# Designing a minibinder for a START domain protein

The target is a START domain protein from Haloquadratum walsbyi.

Target sequence: MTTNPAFEHTPDGRKIVVGRELSVGRDIAWNLLRNTQQWTEWGPSVRAVECNQQFIDIDTTGRVQTVGGLWLPFEITSCLSYRWHWRVMKLPATGHRVDQPSTGSPREGCRVIFELPILAAWYIPVCSRALDRIESILL

Starting binder: QEIDEEFERYISELMELMSAGNIDSPEHIKLQAKIMLYQLDQVTDKEAYKALIIIFDRIFGGIENGEVYKEVLKEYLKNN

This is the structural model for those sequences.
């Protein structure tokens, strides 16, 4: 397992990105990331989700239960073109993106990427663990 | 948001430790604590601030060598 976090300039400014190439189609990974019913399967800090929408879209709101039973409100602030972002407890939280694979077809591969606010750099190891879980789910 | 040189150095050090596979060491834990405290100093929303403190406390309450970080967090809270 290799995790190579890096700085990347994005449309929302400079972020820390943590990504992984997967041998699974881009749309399959995208649907996993947007499906609130599956967040507990791959999000190491997500114990439960309360949301009226199975699949998120812009302005979707709800609550996530994190470590120790703490419930935090969330709002999806963007959800377009294989990229979504949110605020959790009013703070910008981890962005989610699925890029085309570096080689081959997006029907057979993709690159799943977490975009971290610089201030949340302590979350890098959690993102790496999430990628491990995502890979395990989809293989 | 403005990021100072010391904080960028902490991030670079964390990235180096992750690349070397050093994810559970006391060195890694101390570095994560420094990064978390820096974030706390930047948060102005009272509810977000309180939530982050609870989250940080629970993260370090469940890990080996986390008691040192919890004492540092407690001292931070007394002074802020």

Every structure and binding outcome here is a computer prediction rather than a measurement.

## The target's M89 and W122 patches

Binder A51, in helix 3, only grazes target L70, L72 and M89. Is the binder with A51L predicted to be weaker or stronger?

Prediction: Weaker. Leucine packs against L72 and M89, but binder V43, D45 and I54 lose their contacts. The extra bulk probably displaces its neighbors.

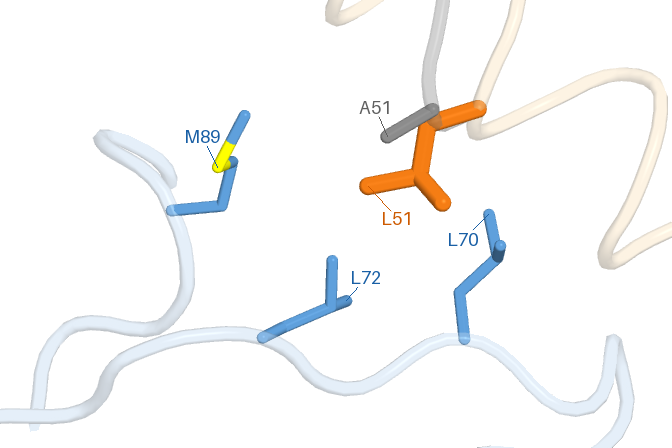
A51L beside target L70, L72 and M89, with the old side chain gray, the new one orange and target residues blue. Only one of the repeated predictions is pictured each time, with dashes for its possible hydrogen bonds; the discussion ignores those that don't recur across predictions.

Binder Q32, in helix 2, hydrogen-bonds to the backbone of target W122. In which direction does Q32R push predicted binding?

Prediction: Upward, and Q32R joins the running best. Arginine keeps the bond and also packs against target P125, although binder F56 loses contact with W122. Its length plausibly lets it do both jobs.

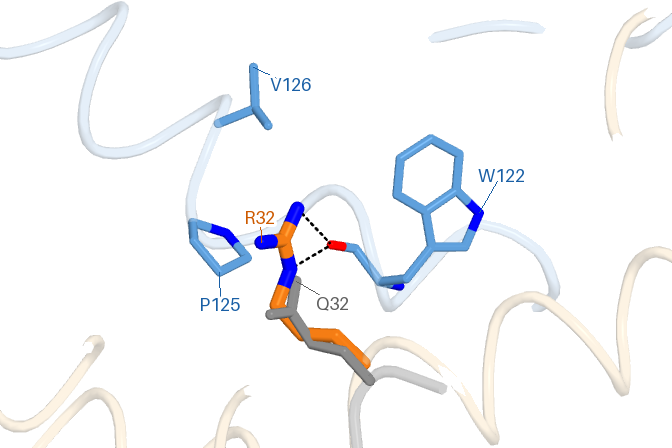
Q32R beside target W122, P125 and V126.

Binder L14, in helix 1, brushes target A121 and I124. Would ordering L14Y be expected to give a better binder than the running best?

Prediction: No, an equivalent one, so L14 stays. Tyrosine packs against A121, I124 and P125, while contacts elsewhere are both gained and lost. These changes may cancel out.

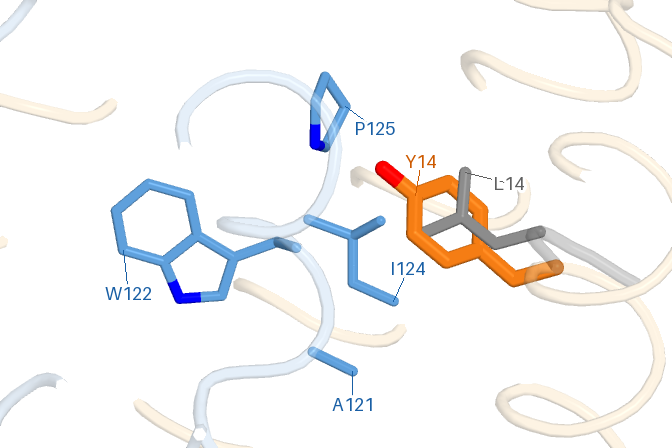
L14Y beside target A121, W122, I124 and P125.

Binder R32 bonds to the target's W122 backbone and rests against P125. Is the R32G variant a predicted improvement or regression?

Prediction: A large regression. Glycine loses both interactions and scarcely reaches W122. Its flexibility may also loosen helix 2.

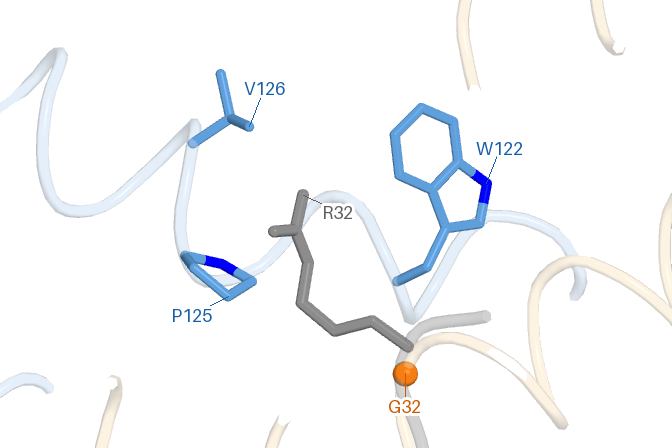
R32G beside target W122, P125 and V126.

## Around target L119 and K90

Binder F7, in helix 1, packs against target I118 and L119, while binder D45, in a loop, forms a salt bridge with target K90. What does F7D/D45S do to the modelled strength of the complex?

Prediction: It weakens it greatly, leaving no reliable binding pose. A charge against hydrophobic residues and a missing salt bridge could both hurt, but their shares cannot be separated.

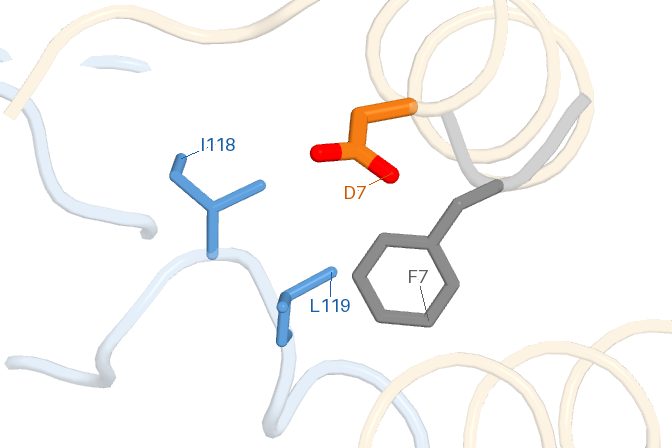
F7D beside target I118 and L119.

Binder E8, in helix 1, forms a salt bridge with target R14. Rank E8F against the running best: which is predicted to bind more strongly?

Prediction: Neither; they look equivalent, and E8 stays. Phenylalanine packs against target F7, R14 and I118, apparently compensating for the lost charge pair.

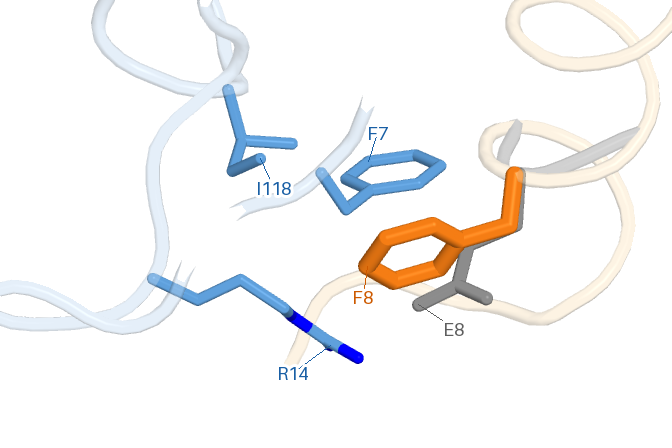
E8F beside target F7, R14 and I118.

Binder A48, in helix 3, sits against target L91. Should the binder with A48E be weaker or stronger?

Prediction: Much weaker. Glutamate still touches L91, but the surrounding contacts rearrange, and binder V43, D45 and I54 lose theirs. A long, charged side chain probably fits this hydrophobic spot poorly.

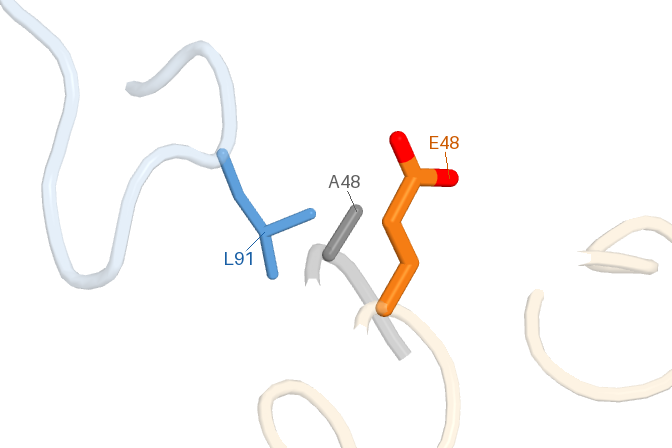
A48E beside target L91, with the old binder laid onto the new pose.

Binder D45 pairs with target K90. In which direction does D45N move expected binding?

Prediction: Downward. Asparagine has a similar shape but no charge, and hardly contacts K90, suggesting that the salt bridge helps this design.

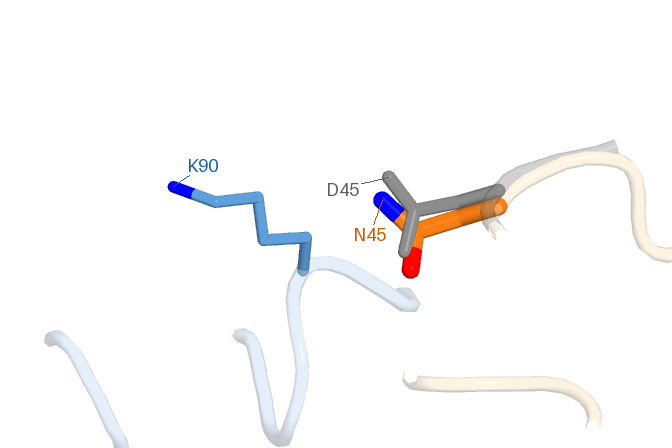
D45N beside target K90.

Binder I3, near the N-terminus, and binder F7 both pack against target I118 and L119. Would ordering I3Y/F7Y give a better predicted binder?

Prediction: No, a worse one. Both tyrosines keep that packing, and Y7 adds hydrogen bonds to the backbone of both target residues. The contacts do not explain the decline, and neither mutation is tested alone.

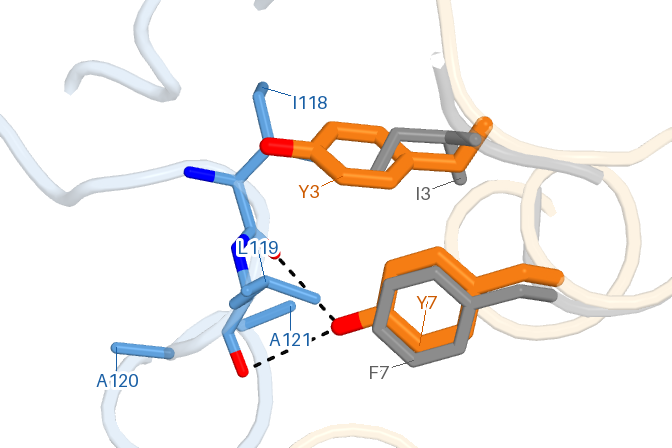
I3Y/F7Y beside target I118, L119, A120 and A121.

## Target W122 and the surrounding surface

Binder M36, in helix 2, packs against target W122. Is the M36A variant expected to be an improvement or a regression?

Prediction: An improvement, so M36A is carried forward with Q32R. Alanine still touches W122, binder F56 regains its contact there, and binder I55 reaches target V67. The smaller side chain may let the helices settle more closely around the tryptophan.

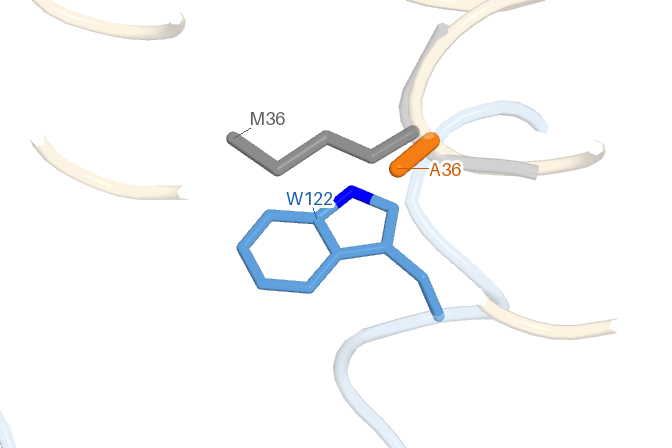
M36A beside target W122.

Binder E8 pairs with target R14, and binder I35, in helix 2, packs against target A121 and W122. What does E8T/I35T do to the predicted strength of the complex?

Prediction: It weakens it. T8 makes no lasting contact, and T35 only skims target L119, A121 and W122. Unlike E8F, these mutations offer no new packing in return, and either loss could matter.

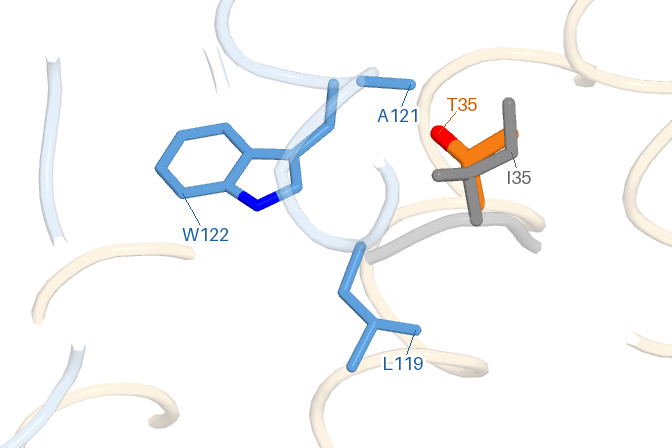
I35T beside target L119, A121 and W122.

Binder I54, in helix 3, lies against target L70. Between I54P and the running best, which should bind more strongly?

Prediction: The running best. Proline has no persistent target contact, and neighboring binder I55 loses target V67. Lacking a backbone NH, proline probably distorts the helix as well.

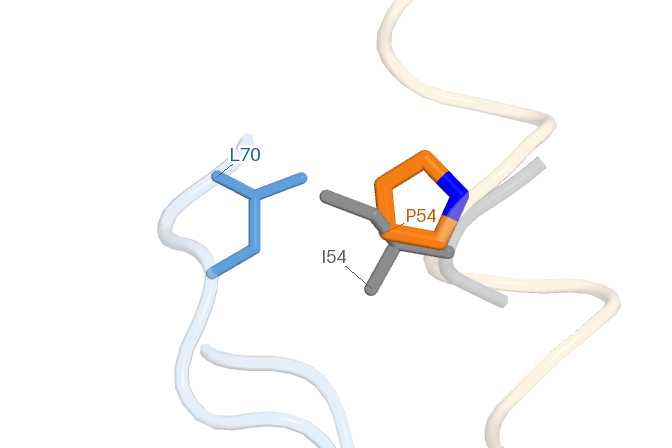
I54P beside target L70.

In helix 3, binder L52 lightly touches target L91, and binder F56 packs against target W122. Is the binder with L52D/F56L modelled as weaker or stronger?

Prediction: Much weaker, with no dependable pose. Aspartate brings a charge into hydrophobic surroundings and leucine removes an aromatic ring, so either might disrupt the fold or the interface.

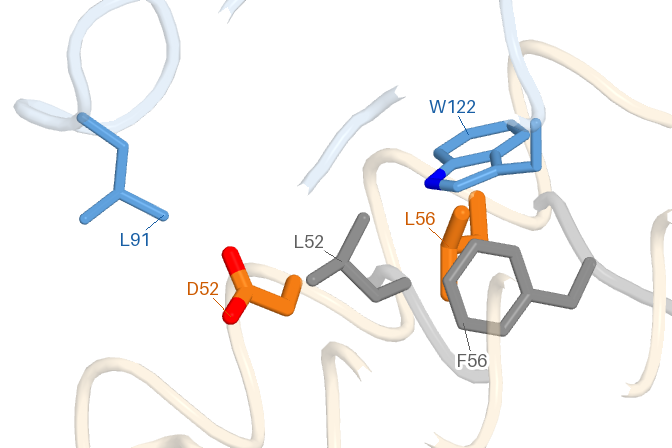
L52D/F56L beside target L91 and W122.

With A36 in place, binder R32 bonds to the target's W122 backbone and packs against both W122 and P125. In which direction does R32G push predicted binding now?

Prediction: Sharply downward again. Glycine keeps only a faint contact with W122, and binder F7 and V43 each lose a contact. A36 evidently cannot make up for the missing arginine.

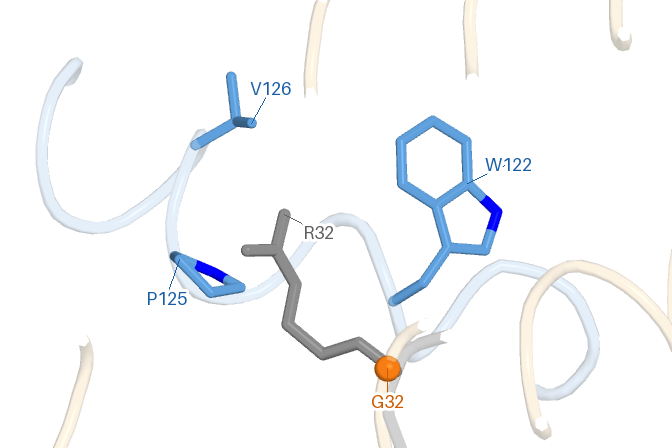
R32G in the A36 binder, beside target W122, P125 and V126.

Binder R32 holds target W122 and P125, while binder L52 grazes target L91. Would ordering R32K/L52D be expected to yield a better binder?

Prediction: No, a far worse one, with no credible pose. L52D appears in two variants with this result, making it the likelier cause, but it is never isolated. Whether lysine can replace arginine remains open.

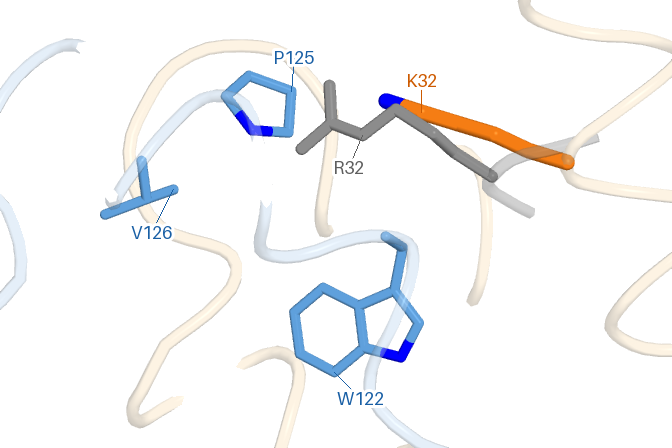
R32K beside target W122, P125 and V126.

## The target's M89–L91 loop and the surface facing helix 1

In the running best, binder I3 has no consistent target contact, and binder A48 packs against target M89 and L91. Is I3V/A48T a predicted improvement or regression?

Prediction: An improvement, and both mutations are kept. V3 packs against target I118 and L119, while T48 retains its packing and adds a hydrogen bond to the M89 backbone. Small, uncharged threonine may fit where glutamate does not, though either mutation could account for the gain.

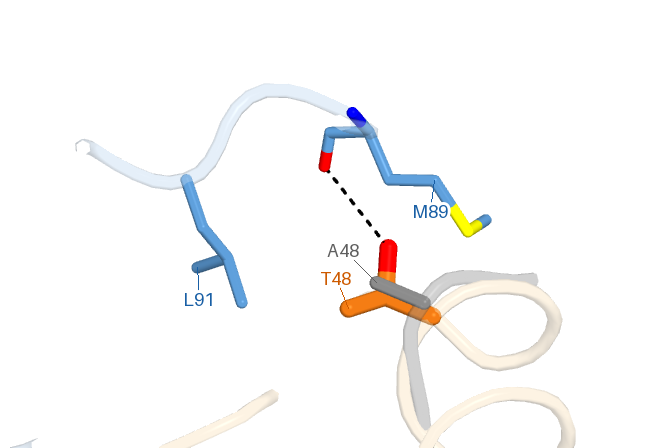
A48T beside target M89 and L91.

Binder I11, in helix 1, packs against target F7 and A121, and binder E47, in helix 3, just reaches target M89. What does I11T/E47L do to the computed strength of the complex?

Prediction: It weakens it severely, and no trustworthy pose emerges. Shrinking a hydrophobic contact residue and making it polar is a plausible cause, but E47L may contribute.

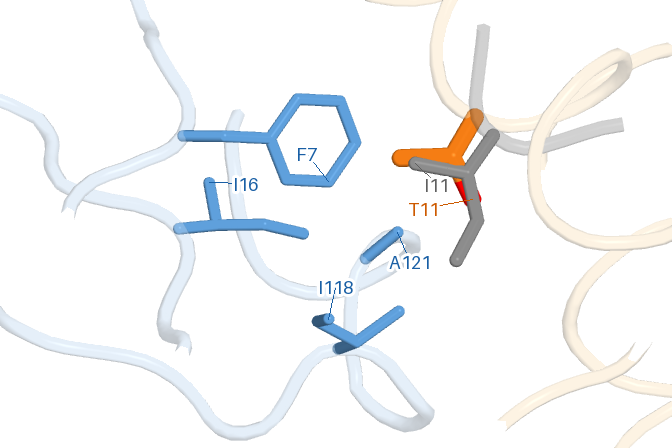
I11T beside target F7, I16, I118 and A121.

Binder M18, in helix 1, packs against target I124 and P125. Rank M18F against the running best: which has the stronger predicted binding?

Prediction: Neither; they are on par, so M18 stays. Phenylalanine keeps both contacts and adds target P5 and S128, while binder F7 loses target I118. The site seems to accept a ring without rewarding it.

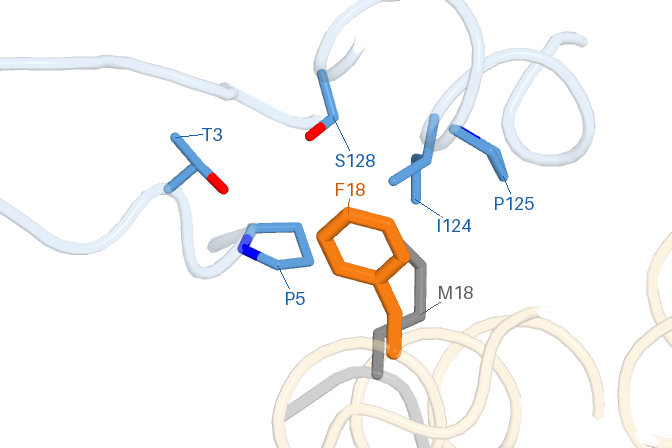
M18F beside target T3, P5, I124, P125 and S128.

## What the target wants from a binder

The best design overall carries I3V/Q32R/M36A/A48T. It has a confidently modelled interface and is predicted to bind far better than the starting binder.

Final binder: QEVDEEFERYISELMELMSAGNIDSPEHIKLRAKIALYQLDQVTDKETYKALIIIFDRIFGGIENGEVYKEVLKEYLKNN

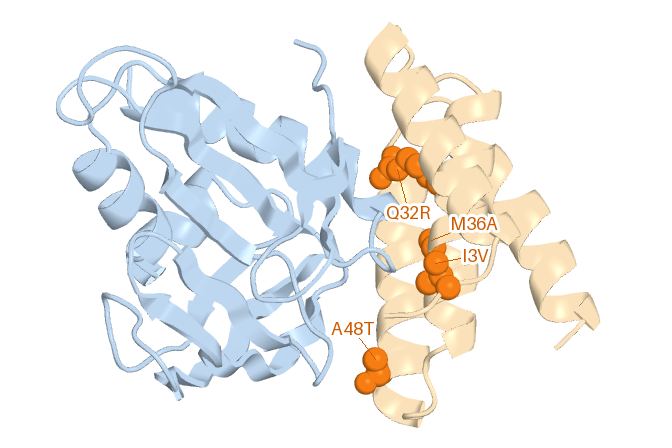
The whole final complex, with the target pale blue, the binder pale orange and side chains that differ from the start as orange spheres.

The predictions favor a binder that surrounds target W122. They prefer arginine at binder position 32, bonding to the W122 backbone and covering P125, and a small alanine at 36. Hydrophobic I35, F56 and I59 complete this site on the binder's side, with a hydrogen bond from Q39.

Elsewhere the predictions favor mostly hydrophobic contacts: binder V3 and F7 on target I118 and L119, binder I11 on target F7 and A121, and binder I54 and I55 on target L70. Near target M89 and L91, they favor compact, uncharged side chains, such as binder T48 and A51. Aspartate is preferred over asparagine at binder position 45, although its salt bridge is absent from the final model. Aromatic rings at binder positions 8, 14 and 18 add contacts without a predicted gain.

In the binder, the predictions argue against glycine at 32, glutamate at 48, leucine at 51, proline at 54 and probably aspartate at 52. Polar replacements at 7, 11 and 35 also look risky, though each appears only alongside another mutation.